# Fitting a nanobody to a putative ankyrin-like protein

A phenylalanine stands out from a helix of the target, a putative ankyrin-like protein, in a site that mixes hydrophobic surface with charged side chains. The binder is a nanobody. All structures here are computed models, and all binding outcomes are predictions drawn from them.

Target sequence: MTDGLSNEVIAGTFDLARQGRLGPLGEMLDAGVPVDVRNPRGDTLLIIAAYAEQTDVVADLIARGADKDAVNANGQTAVSCAVFRRNEPLLRMLLAAGADQDAGAHTAREVADQFQLTEMRAVLDSY

Starting nanobody: QVQLQESGGGLVQAGGSLRLSCAASGNSISDKTLGWYRQAPGKEREFVAGINDKGLTSYADSVKGRFTISRDNAKNTVYLQMNSLKPEDTAVYYCAVIGFPPDSDDERIFYWGQGTQVTVSS

Co-folded model of the target and the binder:
């Protein structure tokens, strides 16, 4: 619920997640920005942080109960973003937390297979 | 928004080498993943090689050890060095920008070049 929040506050919160600004991001969430707030393209903070490879932000958002399976307007999830970025520690963190690797229109396996990301595929297959 | 132009294709004898270039215009490719694909007559387009913004590469099994993908972000260009060419490598080769950015109007983006013909004679 973003009731009472300005577009500028929401956009700024996404910038903090992208930049890995864990302290200021936590302050925004503590002040009432919903953990699953969506930008105009349907991203959550978790998706943006995963693509930006901000592992500490991803861990904090998971601990705050972020929806690990959220899908943006482009059909992407935090898991598929981690696969595309070829970030194994991040991918393992998301999968260990219970993220559904089959979520989204562009599944993590599809991304890994399309680009022959064999190391990413091996991680996905182990879960 | 990104426009791709391949060059460097041609006719070469088996065992020979070619270097393909893919010049991008419109936007920088420095934060993007680039790839080479190929399509032989009557076959589906297949992945050949990719390189991400961190310089990590991947290759189809059929070309590993023979082909090398590289990038020059200052020239906004991607290359495919093809060595030890075989008749089976004969195809139209396409450069692609592969987008997967969140917070974007584009869903998932393959921006394809026009292709360049590579013909390997035996």
């Amino acid at each position: 619920m973003t009731d009472g929040l300005s577009n500028e506050v929401i956009a700024g919160t996404f910038d903090l997640a992208r930049q890995g600004r864990l302290g200021p991001l936590g302050e925004m969430l503590d002040a009432g920005v919903p953990v699953d707030v969506r930008n105009p393209r349907g991203d959550t903070l978790l998706i943006i942080a995963a693509y930006a490879e901000q592992t500490d932000v991803v861990a904090d958002l998971i601990a705050r109960g972020a929806d690990k399976d959220a899908v943006n307007a482009n059909g992407q999830t935090a898991v598929s973003c981690a696969v595309f970025r070829r970030n194994e520690p991040l991918l393992r963190m998301l999968l260990a937390a219970g993220a559904d690797q089959d979520a989204g229109a562009h599944t993590a396996r599809e991304v890994a297979d399309q680009f022959q990301l064999t190391e990413m595929r091996a991680v996905l297959d182990s879960y | 928004q990104v426009q791709l132009q391949e060059s460097g294709g041609g006719l070469v004898q088996a065992g020979g080498s070619l270097r393909l270039s893919c010049a991008a215009s419109g936007n920088s490719i420095s934060d993007k993943t680039l790839g080479w694909y190929r399509q032989a007559p009557g076959k589906e387009r297949e992945f050949v090689a990719g390189i991400n913004d961190k310089g990590l590469t991947s290759y189809a099994d059929s070309v590993k050890g023979r082909f090398t993908i590289s990038r020059d972000n200052a020239k906004n260009t991607v290359y495919l060095q093809m060595n030890s060419l075989k008749p089976e490598d004969t195809a139209v080769y396409y450069c692609a920008v592969i987008g997967f950015p969140p917070d974007s109007d584009d869903e998932r983006i393959f921006y394809w070049g026009q292709g360049t013909q590579v013909t390997v004679s035996s």

Numbering is sequential along each chain, not by an antibody scheme. Each step alters the reference, the best design so far, and only improvements are carried forward.

## Step 1

Q: Would Glu107→Leu in CDR3 change how the nanobody binds?

A: Yes, it is predicted to bind more strongly, and becomes the reference. Glu107 grazes target Asn74, whereas leucine has no lasting partner, and binder Phe110 loses contact with target Gln114. The contacts do not explain the gain.

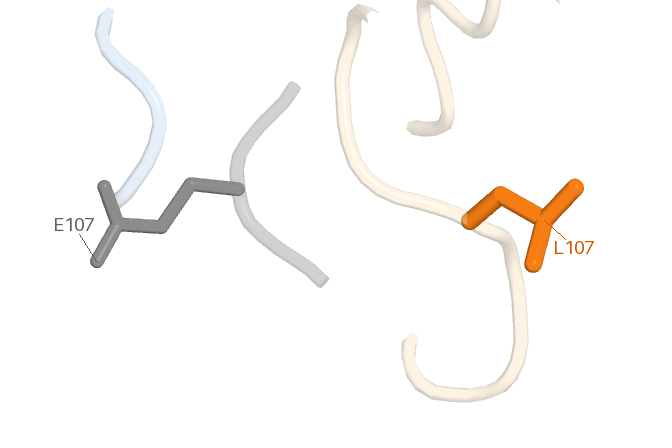
Glu107→Leu, with the old binder overlaid on the new pose: old side chain gray, new orange, and target residues (blue) too distant to appear. Here and below, any dashes link polar atoms that lie close in one sampled model; a bond that most other predictions lack is treated as absent in the text.

## Step 2

Q: Does the variant with Pro101→Ile, Ser104→Asp and Ile109→Phe lose affinity?

A: Yes, predicted affinity falls sharply. The original CDR3 residues only brush the target: Pro101 at Asn74 and Gln76, Ser104 at Arg41, Ile109 at His106. The variant cannot be placed reliably, so its contacts are unknown.

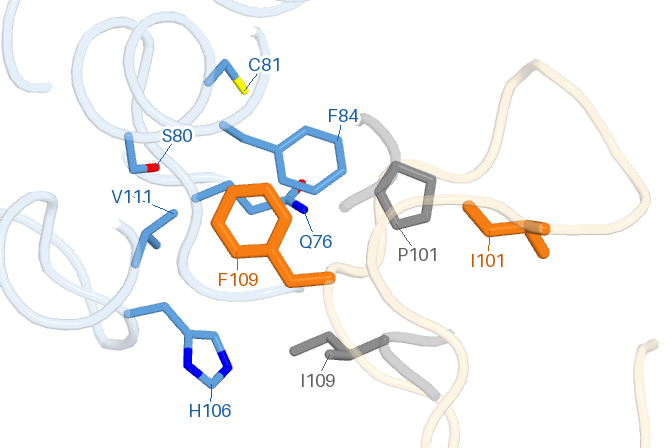
Ile109→Phe and Pro101→Ile, with target Gln76, Phe84 and His106.

## Step 3

Q: Imagine the reference with only Pro101→Ile and Ser104→Asp. How would its affinity compare?

A: Predicted affinity is far lower. Light contacts with target Asn74, Gln76 and Arg41 again give way to an uncertain fit, so the loss does not require Phe109 in the binder.

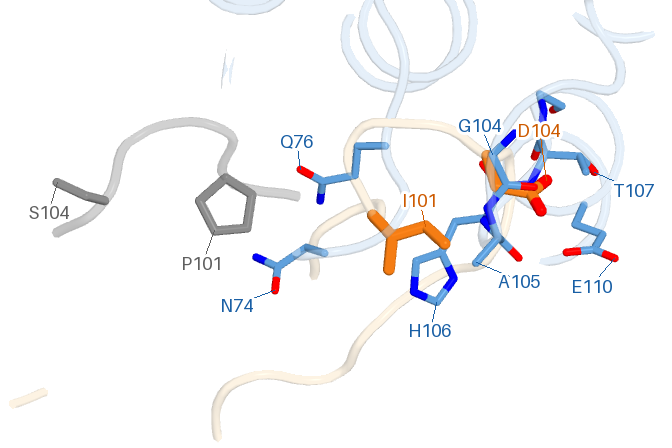
Ser104→Asp and Pro101→Ile, overlaid on the reference pose, with target Asn74, Gln76 and His106.

## Step 4

Q: Is binding preserved with Asn52→Tyr, Ser104→Pro and Phe110→Ile?

A: No, modelled binding is greatly reduced. In the reference, CDR2's Asn52 skims target Arg85 and Arg86, while in CDR3, Ser104 grazes target Arg41 and Phe110 rests against target Phe115. No dependable complex emerges, and the three effects cannot be separated.

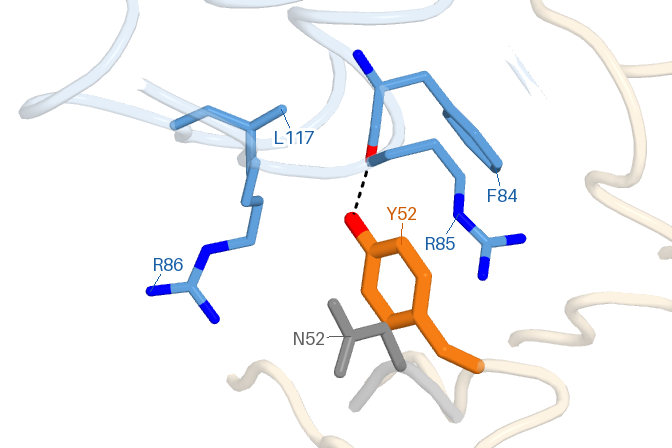
Asn52→Tyr, with target Phe84, Arg85 and Arg86.

## Step 5

Q: Would Pro101→Ile alone make the nanobody bind any differently?

A: Yes, far more weakly in the prediction. Pro101 only brushes target Asn74 and Gln76, yet the variant has no trustworthy placement. Proline restricts the backbone, so it may be holding this version of CDR3 in shape.

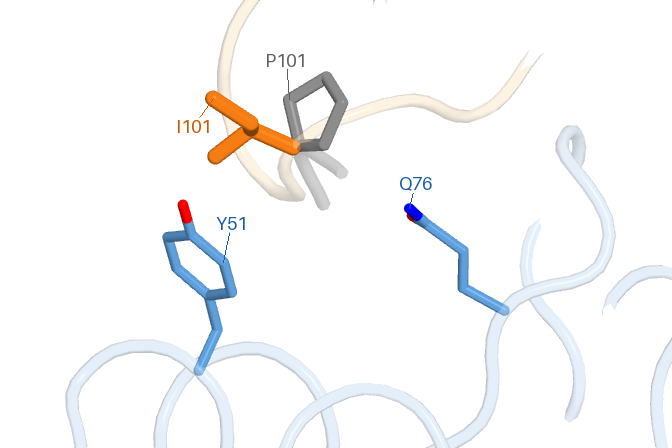
Pro101→Ile, with target Tyr51 and Gln76.

## Step 6

Q: Do Ser58→Tyr, Pro101→Thr and Ser104→Trp together cost affinity?

A: Yes, a large loss is predicted. CDR2's Ser58 hydrogen-bonds to the backbone of target Phe115 and lies against Gln116, while binder Pro101 and Ser104 make glancing contacts. Added bulk or a looser loop could be responsible, but the model is too uncertain to tell.

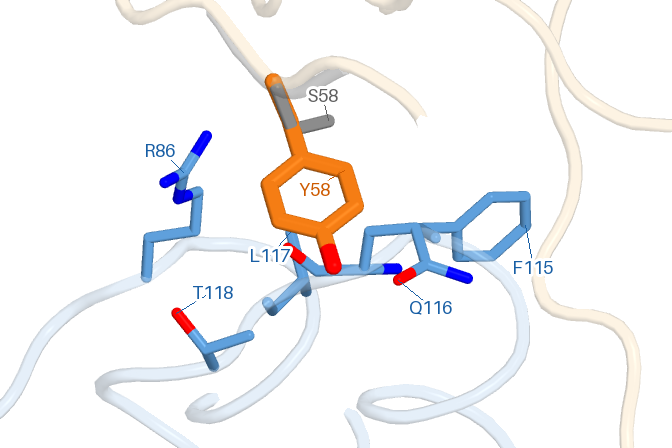
Ser58→Tyr, overlaid on the reference pose, with target Arg86, Phe115 and Gln116.

## Step 7

Q: Imagine a nanobody differing from the reference only by Lys54→Phe. How would its affinity compare?

A: Computed affinity is much lower. Lys54 in CDR2 forms a salt bridge with target Glu53 and a hydrogen bond to the backbone of target Arg85. A phenyl ring can supply neither, which probably explains why no convincing pose remains.

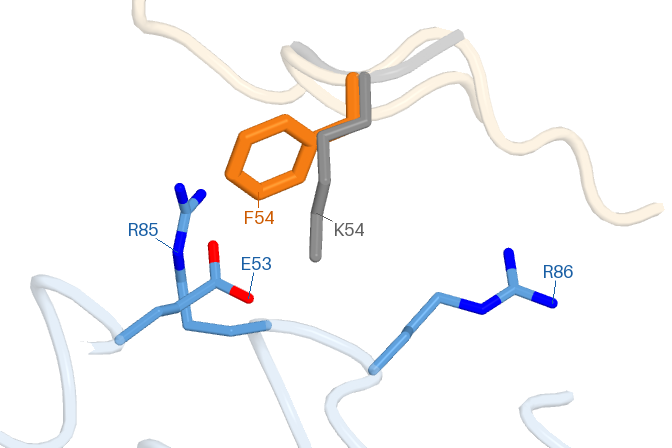
Lys54→Phe, overlaid on the reference pose, with target Glu53, Arg85 and Arg86.

## Step 8

Q: Is binding preserved with Asn52→Val, Leu56→His and Asp103→Trp?

A: No, it is predicted to drop steeply. In the reference, Asn52 skims target Arg85 and Arg86, Leu56 leans on that same Arg86, and CDR3's Asp103 pairs with target Arg18. Losing this salt bridge is one plausible cause, though the new contacts are unresolved.

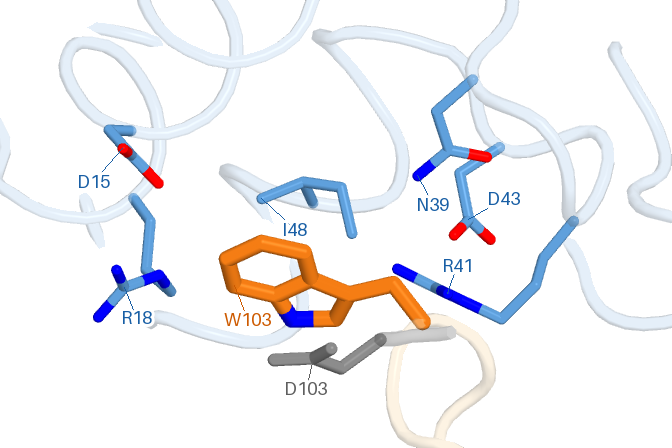
Asp103→Trp, with target Arg18, Asn39, Arg41 and Asp43.

## Step 9

Q: Would Pro101→Ile with Ile109→Phe alter binding?

A: Yes, predicted binding is far weaker. Both positions go from glancing contact to packing, Ile101 against target Tyr51 and Phe109 against target Gln76 and His106. However, binder Phe100 loses its contact with His106, and the added packing apparently cannot offset the proline's removal.

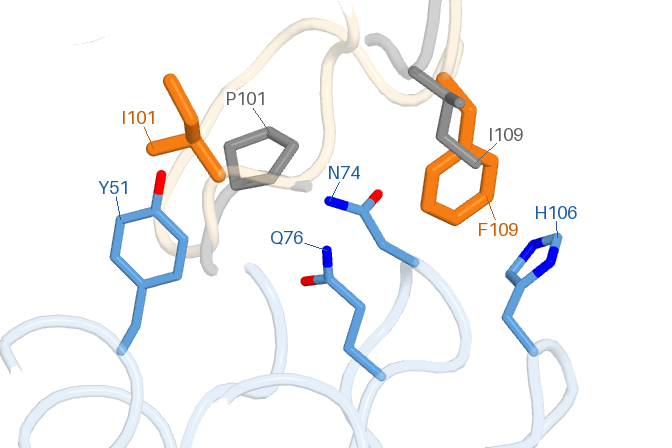
Ile109→Phe and Pro101→Ile, with target Tyr51, Asn74, Gln76 and His106.

## Step 10

Q: Does the variant with Gly99→Arg, Pro101→Ile and Ser104→Asp lose affinity?

A: No, it gains predicted affinity, and all three replacements enter the reference. Gly99 grazes target Phe84, while Arg99 has no consistent target partner. Ile101 brushes target Tyr51 as well as Asn74 and Gln76, and Asp104, like serine, only skims target Arg41.

Arg99 is the sole difference from step 3, so it accounts for the reversal in this setting. Its contacts do not show why. Perhaps replacing flexible glycine steadies a loop that has lost a proline.

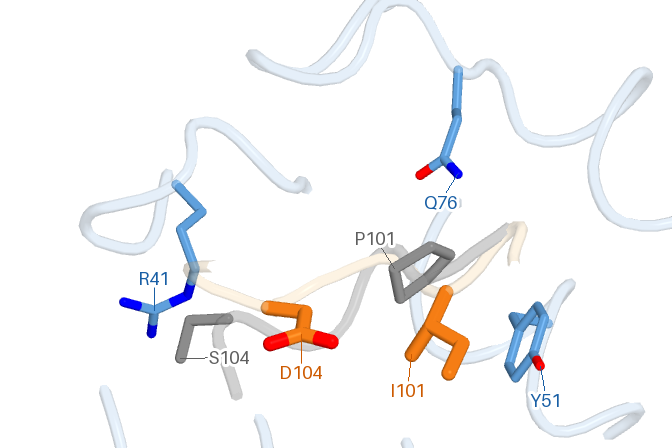
Pro101→Ile and Ser104→Asp, with target Arg41, Tyr51 and Gln76.

## Step 11

Q: Suppose the only replacement is Phe100→Arg. How would affinity compare?

A: It is predicted to be far lower. CDR3's Phe100 nestles among target Gln76, Ser80, Cys81, Phe84, His106 and Val111, its backbone hydrogen-bonded to Gln76. The variant finds no reliable fit, probably because this largely nonpolar pocket suits a ring better than a charge.

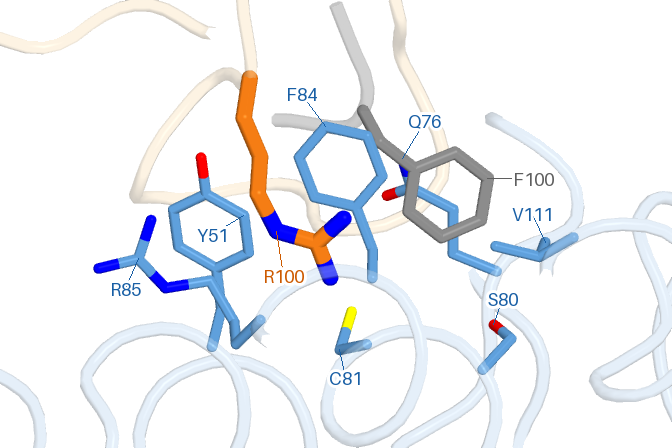
Phe100→Arg, overlaid on the reference pose, with target Gln76, Cys81, Phe84 and Val111.

## Step 12

Q: Is binding preserved with Lys54→Tyr, Thr57→Met and Ser58→Val?

A: No, computed binding is much reduced. The original CDR2 residues bond to the target: Lys54 to Glu53 and Arg85, Thr57's backbone to Arg86, and Ser58 to Phe115's backbone. The variant's placement is uncertain, but losing lysine's charge and serine's hydroxyl may contribute.

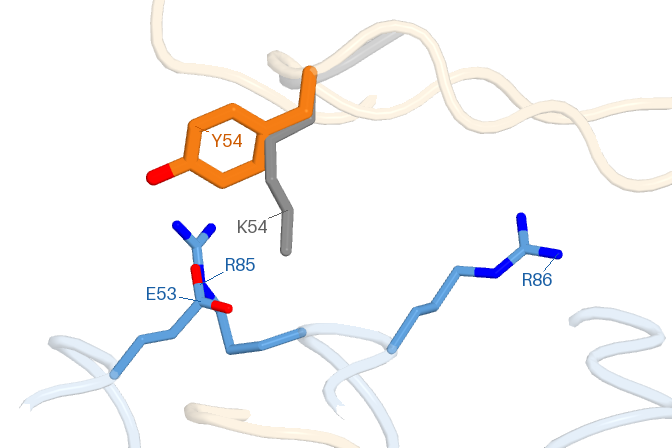
Lys54→Tyr, overlaid on the reference pose, with target Glu53, Arg85 and Arg86.

## Step 13

Q: Would Asn52→Gln, Lys54→Val and Ile98→Pro change how the nanobody binds?

A: Yes, it is expected to bind far more weakly. Gln52 turns a light touch on target Arg86 into a hydrogen bond, but Val54 loses lysine's links to target Glu53 and Arg85. In CDR3, Pro98 keeps target Phe115 and gives up Phe84.

Binder Thr33 and Phe47 also lose target Phe84 and Phe115, respectively, and binder Asp53 switches its salt bridge from target Arg85 to Arg86. The new bonds seem insufficient to cover these losses.

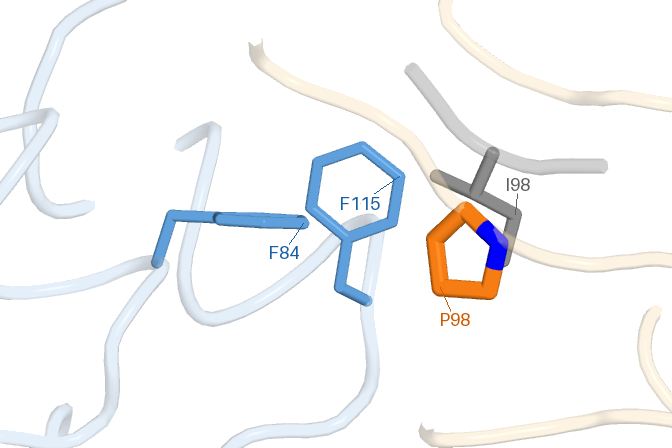
Ile98→Pro, with target Phe84 and Phe115.

## Step 14

Q: Does the variant with Asp53→Met, Lys54→Asn and Ile98→Thr lose affinity?

A: Yes, the predicted loss is large. The replacements remove the charges that pair with target Arg85 and Glu53, and put a smaller, polar residue where isoleucine meets target Phe84 and Phe115. Any of these could matter, and no credible pose distinguishes them.

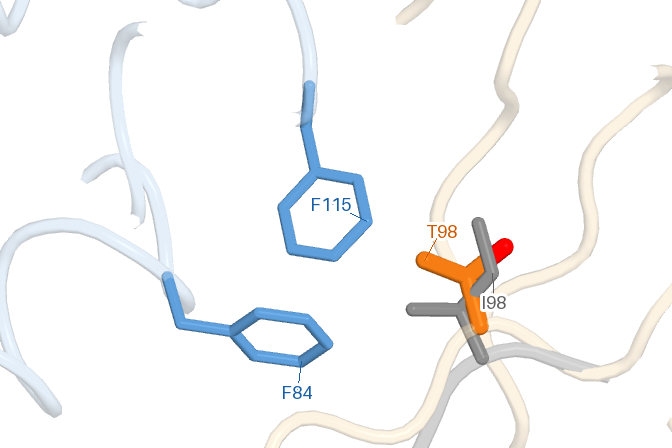
Ile98→Thr, overlaid on the reference pose, with target Phe84 and Phe115.

## Step 15

Q: Imagine the reference with just Phe100→Leu and Asp103→Glu. How would its affinity compare?

A: Modelled affinity is far lower. Phe100 fills its pocket, while Asp103 in this reference forms salt bridges with target Arg18 and Arg41 and a hydrogen bond with Asn39. The variant keeps hydrophobicity and charge yet lacks a clear pose, suggesting that shape matters at one or both positions.

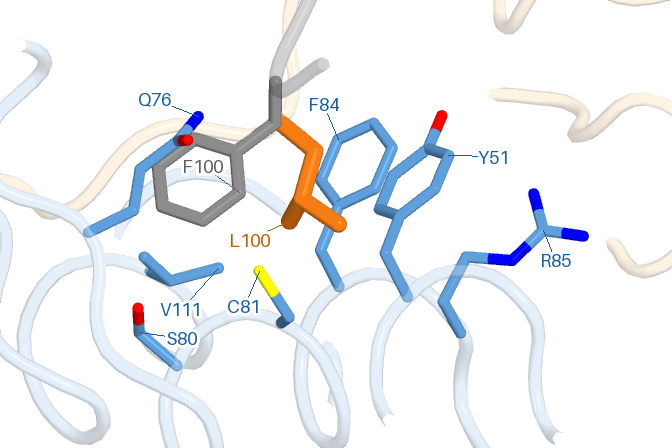
Phe100→Leu, overlaid on the reference pose, with target Gln76, Cys81, Phe84 and Val111.

## Step 16

Q: Is binding preserved with Ser58→Tyr and Ile98→Phe?

A: No, predicted binding is greatly reduced. Tyr58 lies against target Arg86, Phe115 and Leu117 but lacks serine's hydrogen bond to the target backbone. Phe98 retains target Phe84 and Phe115, while binder Phe110 shifts from Phe115 to Gln114. Although binder Thr33 and Tyr37 gain contacts, the larger rings may distort a close fit.

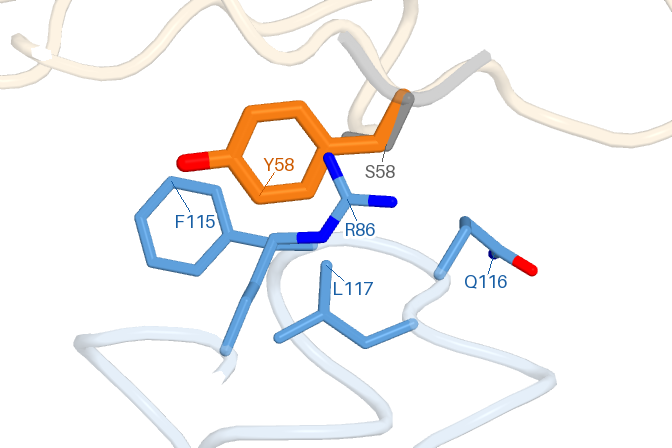
Ser58→Tyr, with target Arg86, Phe115, Gln116 and Leu117.

## Step 17

Q: Would Tyr59→Glu make the nanobody bind any differently?

A: No, predicted binding is essentially the same, and the reference keeps tyrosine. Either residue at this CDR2 position only grazes target Gln116, which may explain the tolerance.

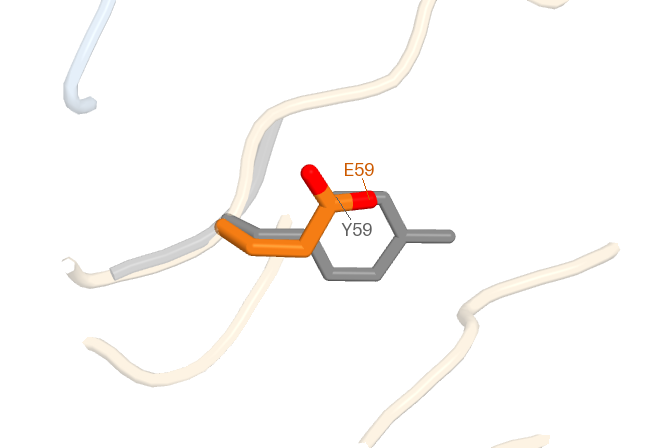
Tyr59→Glu, with no target residue near enough to draw.

## Step 18

Q: Does the variant with Leu107→Asn and Ile109→Met lose affinity?

A: No, it gains predicted affinity and becomes the reference. Leu107 by now rests against target Asn74, which Asn107 merely brushes. Met109 keeps a light touch on target His106 and also skims Gln114 and Phe115. Flexible methionine may suit this edge, but neither CDR3 replacement is tested alone.

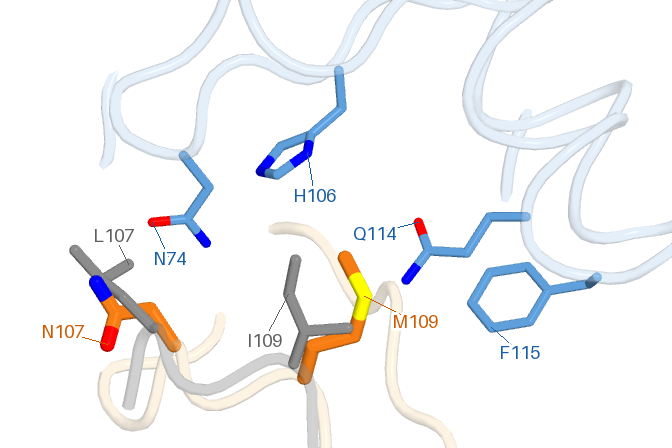
Ile109→Met and Leu107→Asn, with target Asn74, His106, Gln114 and Phe115.

## What the target wants

The best design comes from step 18 and is predicted to bind far better than the start. It carries Gly99→Arg, Pro101→Ile, Ser104→Asp, Glu107→Asn and Ile109→Met, and its interface is modelled with confidence.

Final nanobody: QVQLQESGGGLVQAGGSLRLSCAASGNSISDKTLGWYRQAPGKEREFVAGINDKGLTSYADSVKGRFTISRDNAKNTVYLQMNSLKPEDTAVYYCAVIRFIPDDDDNRMFYWGQGTQVTVSS

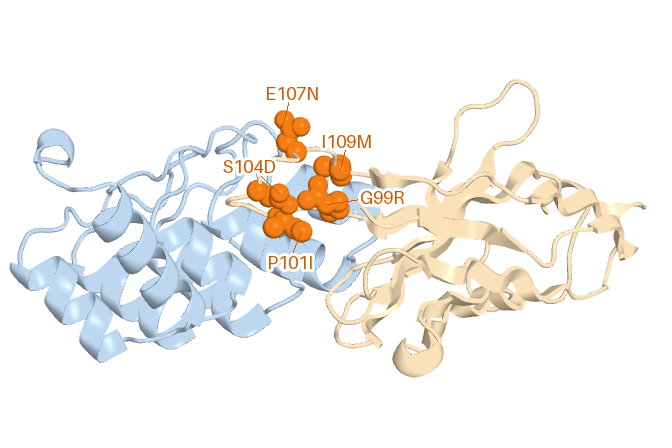
The final complex, with the target pale blue, the binder pale orange and side chains that differ from the start as orange spheres.

The predictions favor a hydrophobic CDR3 core: aromatic Phe100 in the pocket beside target Phe84, Ile98 across target Phe84 and Phe115, and Phe110 on target Phe115. Binder Pro102, never varied, covers target Ile47, Ile48 and Tyr51.

Around that core, they favor matched charges and small polar groups: Lys54 for target Glu53, Asp53 for target Arg85, Asp103 for target Arg18 and Arg41, and Ser58 for the target backbone. Single replacements support Phe100 and Lys54, while the other preferences are inferred from contacts and combined changes.

The predicted gains come from CDR3 positions at the margins of the interface, and context matters: Ile101 is favored only in designs that also carry Arg99. The predictions argue against otherwise removing Pro101, putting a charge at binder position 100, neutralizing the salt bridges, or placing large rings at binder positions 58 and 98 together.